# A nanobody against a sugar epimerase

A tryptophan flanked by two arginines marks this site on dTDP-4-keto-6-deoxy-D-glucose epimerase from Oscillospiraceae. The binder is a nanobody with three variable loops, CDR1 to CDR3. All structures and binding effects here come from computation, not measurement.

Target sequence: MIRPFSFAPAGLAGAYRIRPQRFSDGRGCLCKDYSREIFREAGIDFCPAETFWTESVRGVLRGLHFQRGQDKLVRCVSGRVYDVLADLRPGSATFGRWRAFELSGGSGECLYLPDGVAHGYLALERSVVAYSCGTGYDPAREGGVRWDDPGLAVEWPLEGDARPILSERDRALPGLRELCGGAP

Starting nanobody: EVQVVESGGGLVQPGGSLRLSCAASGFIFEPENEILAWYRQAPGNQHERVAIIIPGGSTFYPDSVKGRFTISRDNAKNTGYLQMNSLKSEDTAVYYCARIYTDDETGITYRYWGQGTQVTVSS

In silico complex, binder last:
Amino acid sequence: MIRPFSFAPAGLAGAYRIRPQRFSDGRGCLCKDYSREIFREAGIDFCPAETFWTESVRGVLRGLHFQRGQDKLVRCVSGRVYDVLADLRPGSATFGRWRAFELSGGSGECLYLPDGVAHGYLALERSVVAYSCGTGYDPAREGGVRWDDPGLAVEWPLEGDARPILSERDRALPGLRELCGGAP
Amino acid sequence: EVQVVESGGGLVQPGGSLRLSCAASGFIFEPENEILAWYRQAPGNQHERVAIIIPGGSTFYPDSVKGRFTISRDNAKNTGYLQMNSLKSEDTAVYYCARIYTDDETGITYRYWGQGTQVTVSS
């Protein structure tokens, strides 16, 4: 069975939901989740410079992160995640808005994020999330907003009083108000 | 105008069951763009989320109701449900349905609430 590439708006300007080209047979599948020419034909000028992946146990929350000047492609290769995008671009019509997706190894759905859209996820089970980034890692350009910022008010599927497992860095991320110098 | 209306509450004995409905009118919610959640509030308490469906269809529950409550939706009827089994007196509350929808084209997130439906569990 063959499933073609498809690109749809992800609800934040310049962000896309992407269903990779997929070829399936009795052995499993081949998933083509990036092609420079196919992305360009879809209007996405993305040229990855660096790739990496994370492995997270159930309940790990990573984010919400951005790096100034960096676009990226995000894919759940194995497992299931609740993936969140947040628009932190000043002057954007969707500034301060967020959108969530369930990404999984089974679905193969990917997200393209332009510069200024922050990303994070909650691992719903043990998961591998892969990233292709338009620039290399630069800690001087890193930023983020905390996962529980009351201005964003992200609806996380945490069960009861469960707390996500966070890194020390992610616990210390600023709120949206602090990040924007007190402007709402 | 988009409206969300909860129904199905009532008086029930401990160990009984109720099925709450969350009907929407004025807009058809596409499941991949919607978070559907049930909250409850007993007098003097904060709202507690007791069930949620995320856009991918996965469901989540706090330990206080896990195994007893089941959230679902019927997309053809534009309606969400909360099946509540093995009810306890601690489940007595007003139950609210929230429908949270994000428009793919504009990025605007709409949050719709109903007026609530009372569930009373007493012998």

Each design modifies the incumbent, the best design so far, and is compared with it. Numbering is sequential along each chain, and residues belong to the binder unless labelled as the target's.

## CDR2 and its neighbours

Ser58 in CDR2 hydrogen-bonds to target Arg80 and Glu102. How does S58E affect the thermodynamic favourability of binding?

Prediction: It goes down. Glu58 forms a salt bridge with target Arg80 but lies near target Glu102, where repulsion probably outweighs the gain.

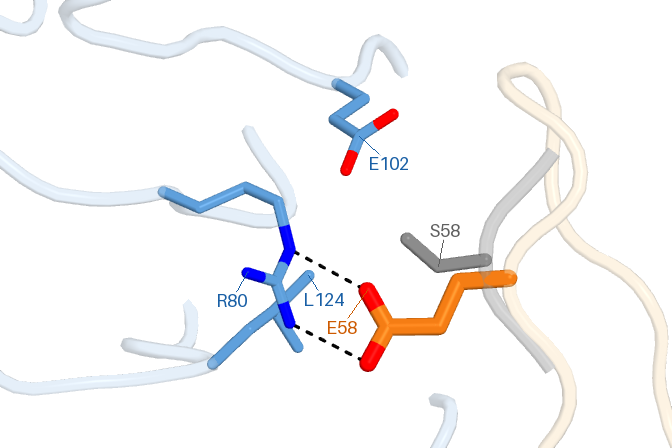
S58E beside target Arg80 and Glu102, with the old side chain gray, the new one orange and target residues blue. The close-ups each come from a single predicted structure, whose polar contacts are dashed; the text goes by what most predictions agree on, which may be fewer bonds.

Glu32 in CDR1 forms salt bridges with target Arg17 and Arg19, while Gly56 in CDR2 grazes target Glu102 and Asp103 in CDR3 grazes target Gly11. Is combining E32S, G56A and D103N an upgrade?

Prediction: No, a large downgrade. No reliable binding pose emerges. Losing the salt bridges may contribute, but no single mutation can be blamed.

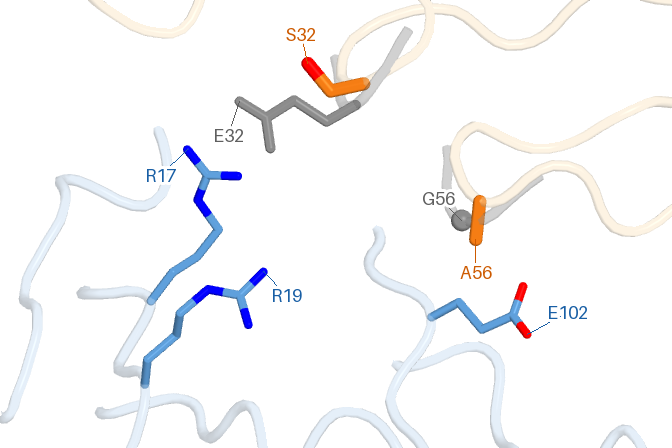
E32S and G56A with target Arg17, Arg19 and Glu102.

Ile54 in CDR2 rests against target Tyr82, Glu102 and Pro157. What does I54V do to affinity?

Prediction: Affinity decreases. Valine still meets target Tyr82 and Pro157 but loses target Glu102, suggesting that it underfills the space.

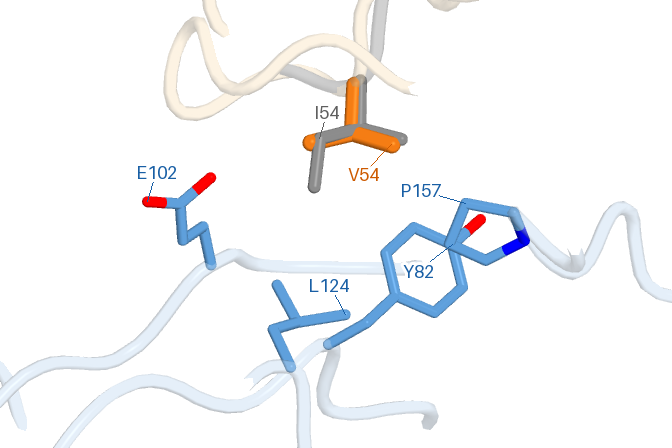
I54V with target Tyr82, Glu102 and Pro157.

In CDR2, Ile52 touches target Pro157, and Phe60 covers target Leu124, Pro157 and Glu159. Asp104 in CDR3 pairs with target Arg99 and shares a backbone hydrogen bond with target Gly11. Should the combination of I52Y, F60H and D104Y be avoided?

Prediction: Yes, binding drops sharply. The complex cannot be modelled with confidence. Crowding and a lost salt bridge are possible causes.

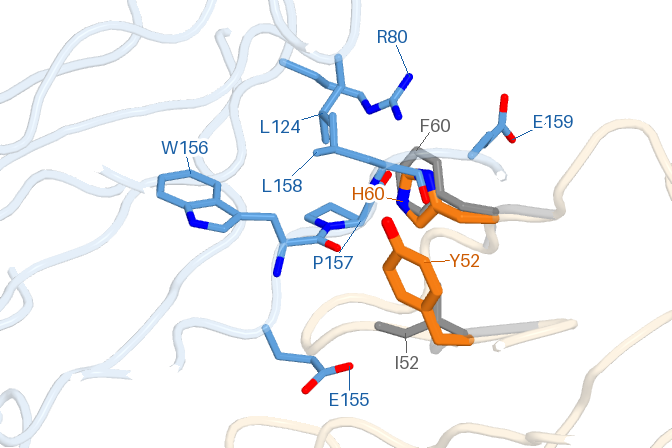
F60H and I52Y laid onto the incumbent's pose, near target Leu124, Pro157 and Glu159.

Gly56 only brushes target Glu102. How does G56N affect the favourability of binding?

Prediction: It goes down steeply, leaving no dependable pose. So light a contact does not explain this; the loop may need glycine's small size or backbone freedom.

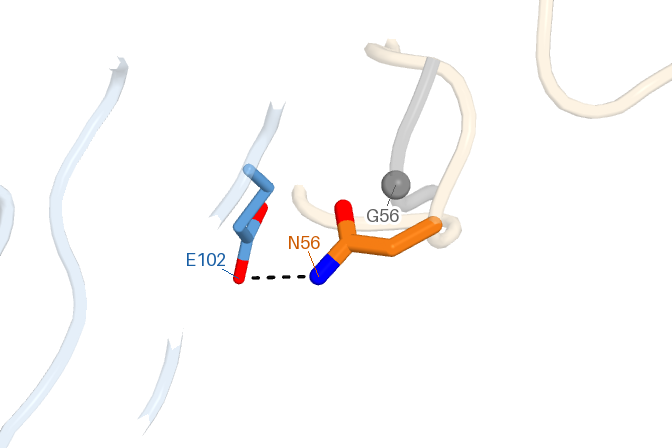
G56N with target Glu102.

## CDR3 and the other loops

Tyr110 in CDR3 makes no lasting contact with the target. Is Y110D an upgrade?

Prediction: Yes, an upgrade, and this design becomes the incumbent. Asp110 only skims target Arg97, but neighbouring Thr109 gains hydrogen bonds to target Arg97 and Trp98. An acid may help settle the loop against this positively charged strand.

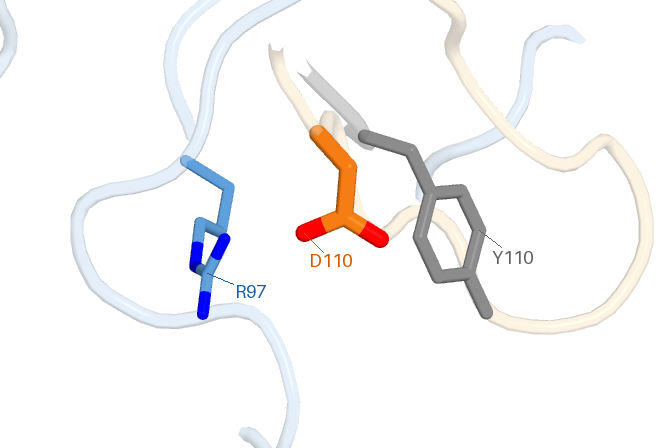
Y110D with target Arg97.

Ile54 still lies against target Tyr82, Glu102 and Pro157. What is the effect of I54L on affinity?

Prediction: Affinity decreases greatly. Leucine keeps the same partners, but Ser58 and Tyr61 lose backbone hydrogen bonds to the target, and Ile35 leaves target Glu155. Together with valine's result, this suggests that both isoleucine's size and its branching matter.

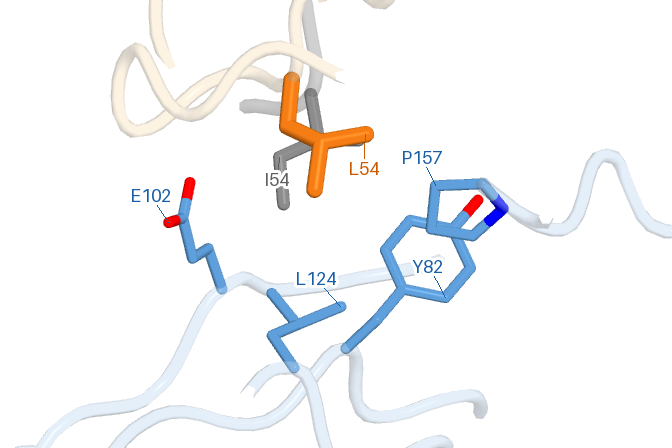
I54L with target Tyr82, Glu102 and Pro157.

In the incumbent, Asp104 forms salt bridges with target Arg17 and Arg99. Should D104F be avoided?

Prediction: Yes, binding drops heavily. Phenylalanine lies against target Ala10, Gly11 and Arg99, and Gly107 loses its backbone hydrogen bond to target Gly11. The new packing apparently cannot replace charge pairing.

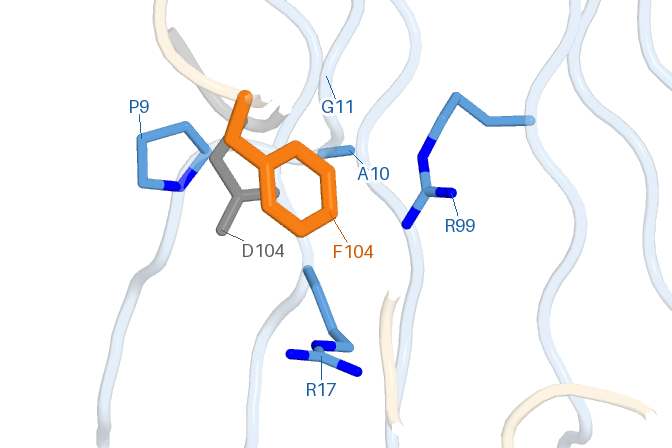
D104F with target Ala10, Gly11, Arg17 and Arg99.

Glu30 in CDR1 has no consistent partner on the target. How does E30T affect the favourability of binding?

Prediction: It is essentially unaffected, and the incumbent stays. Threonine finds no partner either, which probably explains the indifference.

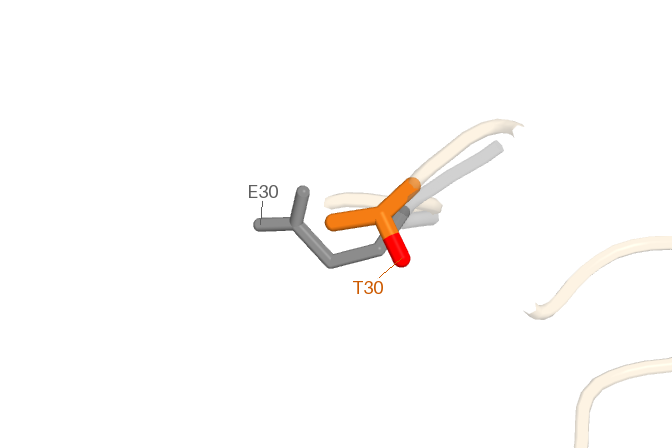
E30T, with no target residue close enough to draw.

Asn33 in CDR1 hydrogen-bonds to target Arg99, Phe60 covers target Leu124, Pro157 and Glu159, and Asp103 grazes target Gly11. Are N33R, F60T and D103A together an upgrade?

Prediction: No, a large downgrade. Arg33 brings positive charge near target Arg17 and Arg99, and Asp104 loses its bridge to the former. Thr60 hydrogen-bonds to the backbone of target Pro157 but gives up target Leu124, while Ala103 has no stable contact. Repulsion and reduced packing may both contribute.

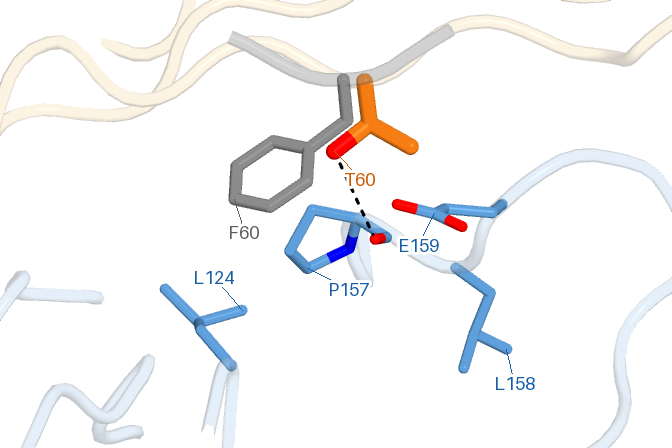
F60T with target Leu124, Pro157 and Glu159.

Ser58 retains its hydrogen bonds to target Arg80 and Glu102. What does S58A do to affinity?

Prediction: Affinity decreases greatly. Alanine scarcely reaches either residue, and the links from Glu32 to target Arg17 and from Tyr61 to target Glu159 also disappear. Position 58 seems to need a suitable polar partner for target Glu102.

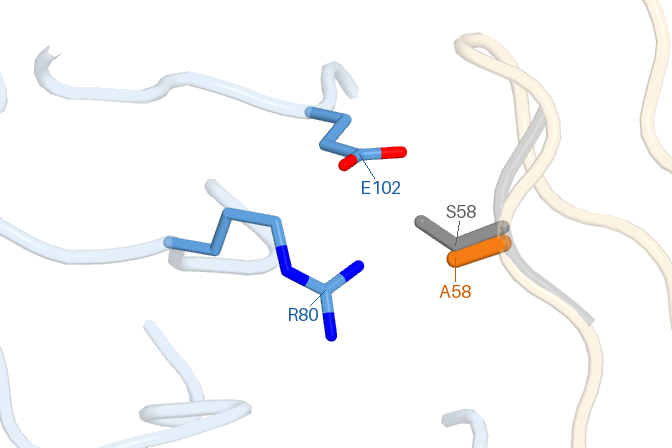
S58A with target Arg80 and Glu102.

Glu32 pairs with target Arg17, Gly56 brushes target Glu102, and Asp104 bridges target Arg17 and Arg99. Should a design with E32Q, G56N and D104S be avoided?

Prediction: Yes, binding drops sharply, with no trustworthy pose. G56N is damaging alone and could suffice, though removing both acids may add to the loss.

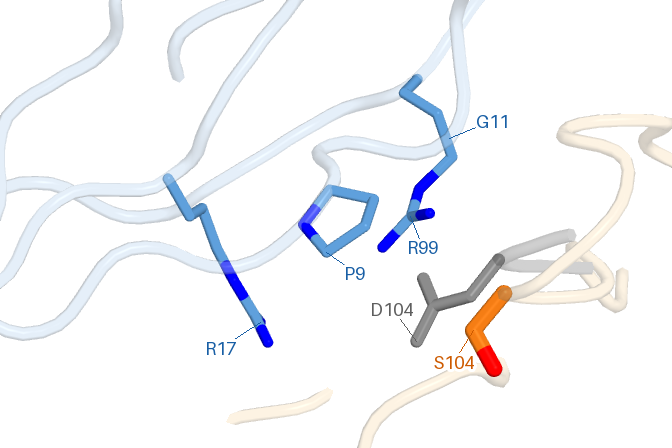
D104S with target Arg17 and Arg99.

Asp104 offers its negative charge to target Arg17 and Arg99. How does D104W affect the favourability of binding?

Prediction: It goes down steeply. Tryptophan leans on target Pro9 and Arg17 but cannot form salt bridges. As with phenylalanine, a ring appears to be a poor substitute for the acid.

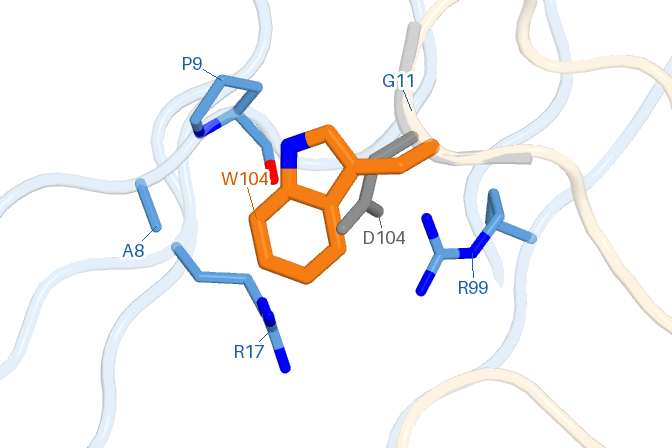
D104W with target Pro9, Arg17 and Arg99.

## Along the target's strands

Thr102 in CDR3 rests on target Arg99. Is T102M an upgrade?

Prediction: Yes, an upgrade, and it joins Y110D in the incumbent. Methionine stretches across target Trp98, Arg99 and Ala100. Its longer, flexible side chain probably buries enough surface to offset the hydrogen bonds lost from Ser58 to target Arg80 and from Thr109 to target Arg97.

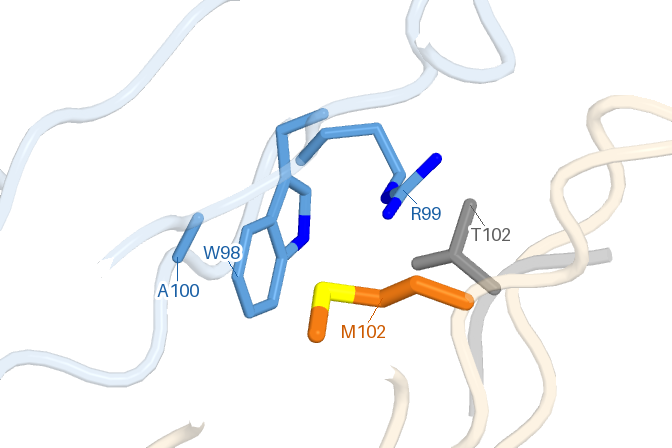
T102M with target Trp98, Arg99 and Ala100.

Thr106 in CDR3 lightly touches target Thr94. What is the effect of T106D on affinity?

Prediction: There is no discernible effect, so the mutation is not kept. Although Ser58 regains its bond to target Arg80, Asp106 only skims target Gly11, Thr94 and Arg97, probably too loosely to matter.

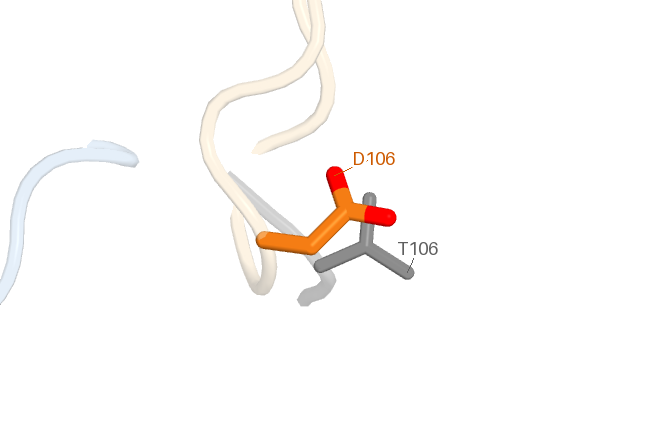
T106D, with no target residue close enough to draw.

Ser58 hydrogen-bonds to target Glu102. In CDR3, Tyr101 has no lasting target contact, and Gly107 grazes target Gly11, Thr94 and Arg97. Should the combination of S58R, Y101R and G107D be avoided?

Prediction: No, it boosts binding, and all three enter the incumbent. Arg58 forms a salt bridge with target Glu102 and lies against target Arg80 despite their like charges. Arg101 just reaches target Arg99, and Asp107 just reaches target Arg97. Elsewhere, Glu32 and Asn33 gain hydrogen bonds to target Arg17, while some packing by Ile35 and Ile54 is lost. The new salt bridge is a plausible contributor, but the mutations' effects cannot be separated.

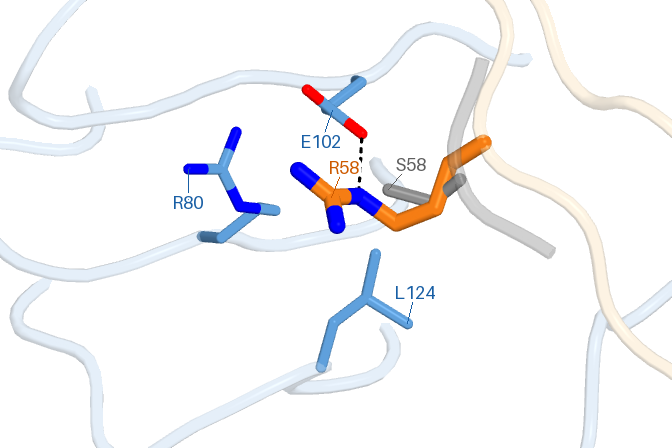
S58R with target Arg80 and Glu102.

Ile35 in CDR1 sits against target Trp98, Pro55 in CDR2 brushes target Ala100 and Glu102, and Asp110 now forms a salt bridge with target Arg99. How do I35Y, P55I and D110W together affect the favourability of binding?

Prediction: It goes down steeply, and no convincing pose remains. Added bulk, an altered loop shape or the missing acid could each be responsible.

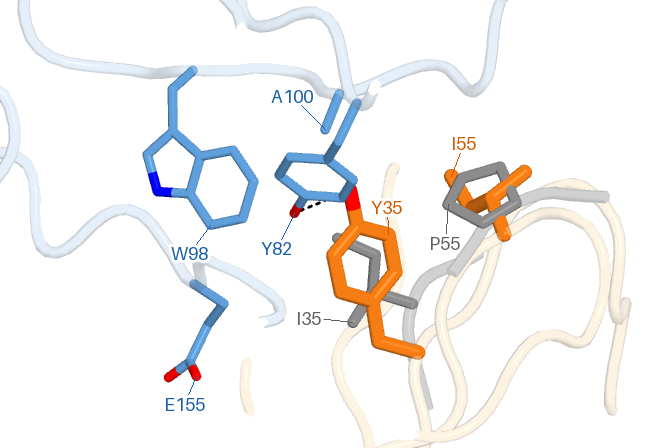
I35Y and P55I with target Tyr82, Trp98, Ala100 and Glu155.

## The whole interface

The best design carries S58R, Y101R, T102M, G107D and Y110D. It is predicted to bind far better than the starting nanobody, with a confidently modelled interface.

Final sequence: EVQVVESGGGLVQPGGSLRLSCAASGFIFEPENEILAWYRQAPGNQHERVAIIIPGGRTFYPDSVKGRFTISRDNAKNTGYLQMNSLKSEDTAVYYCARIRMDDETDITDRYWGQGTQVTVSS

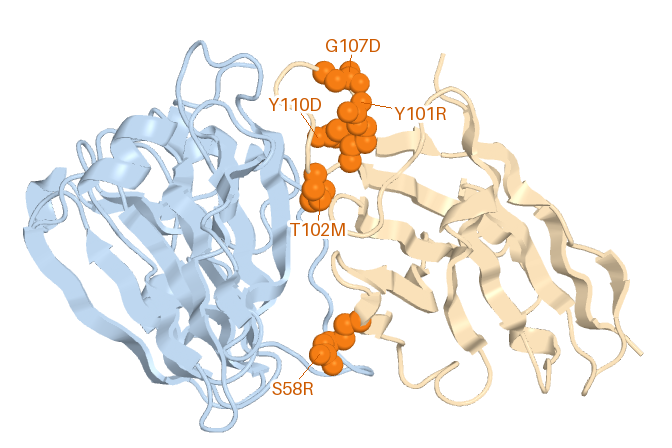
The final complex, with the target pale blue, the binder pale orange and side chains that differ from the start as orange spheres.

The predictions favour acids facing the target's arginine-rich patch, particularly Asp104 and Asp110, and a long hydrophobic Met102 along the strand bearing target Trp98. In CDR2 they favour isoleucine at 54 against target Tyr82 and Pro157, glycine at 56, and a hydrogen-bond donor at 58 for target Glu102: serine, or arginine as tested alongside Y101R and G107D.

The modelled interface also rests on Phe60 over target Leu124 and Pro157, on Tyr39, Arg49 and Arg111 around target Glu155, and on Lys66 beside target Glu159, though none is tested individually.

The predictions argue against aromatic rings at 104, glutamate or alanine at 58, asparagine at 56, and even the conservative swaps to valine or leucine at 54.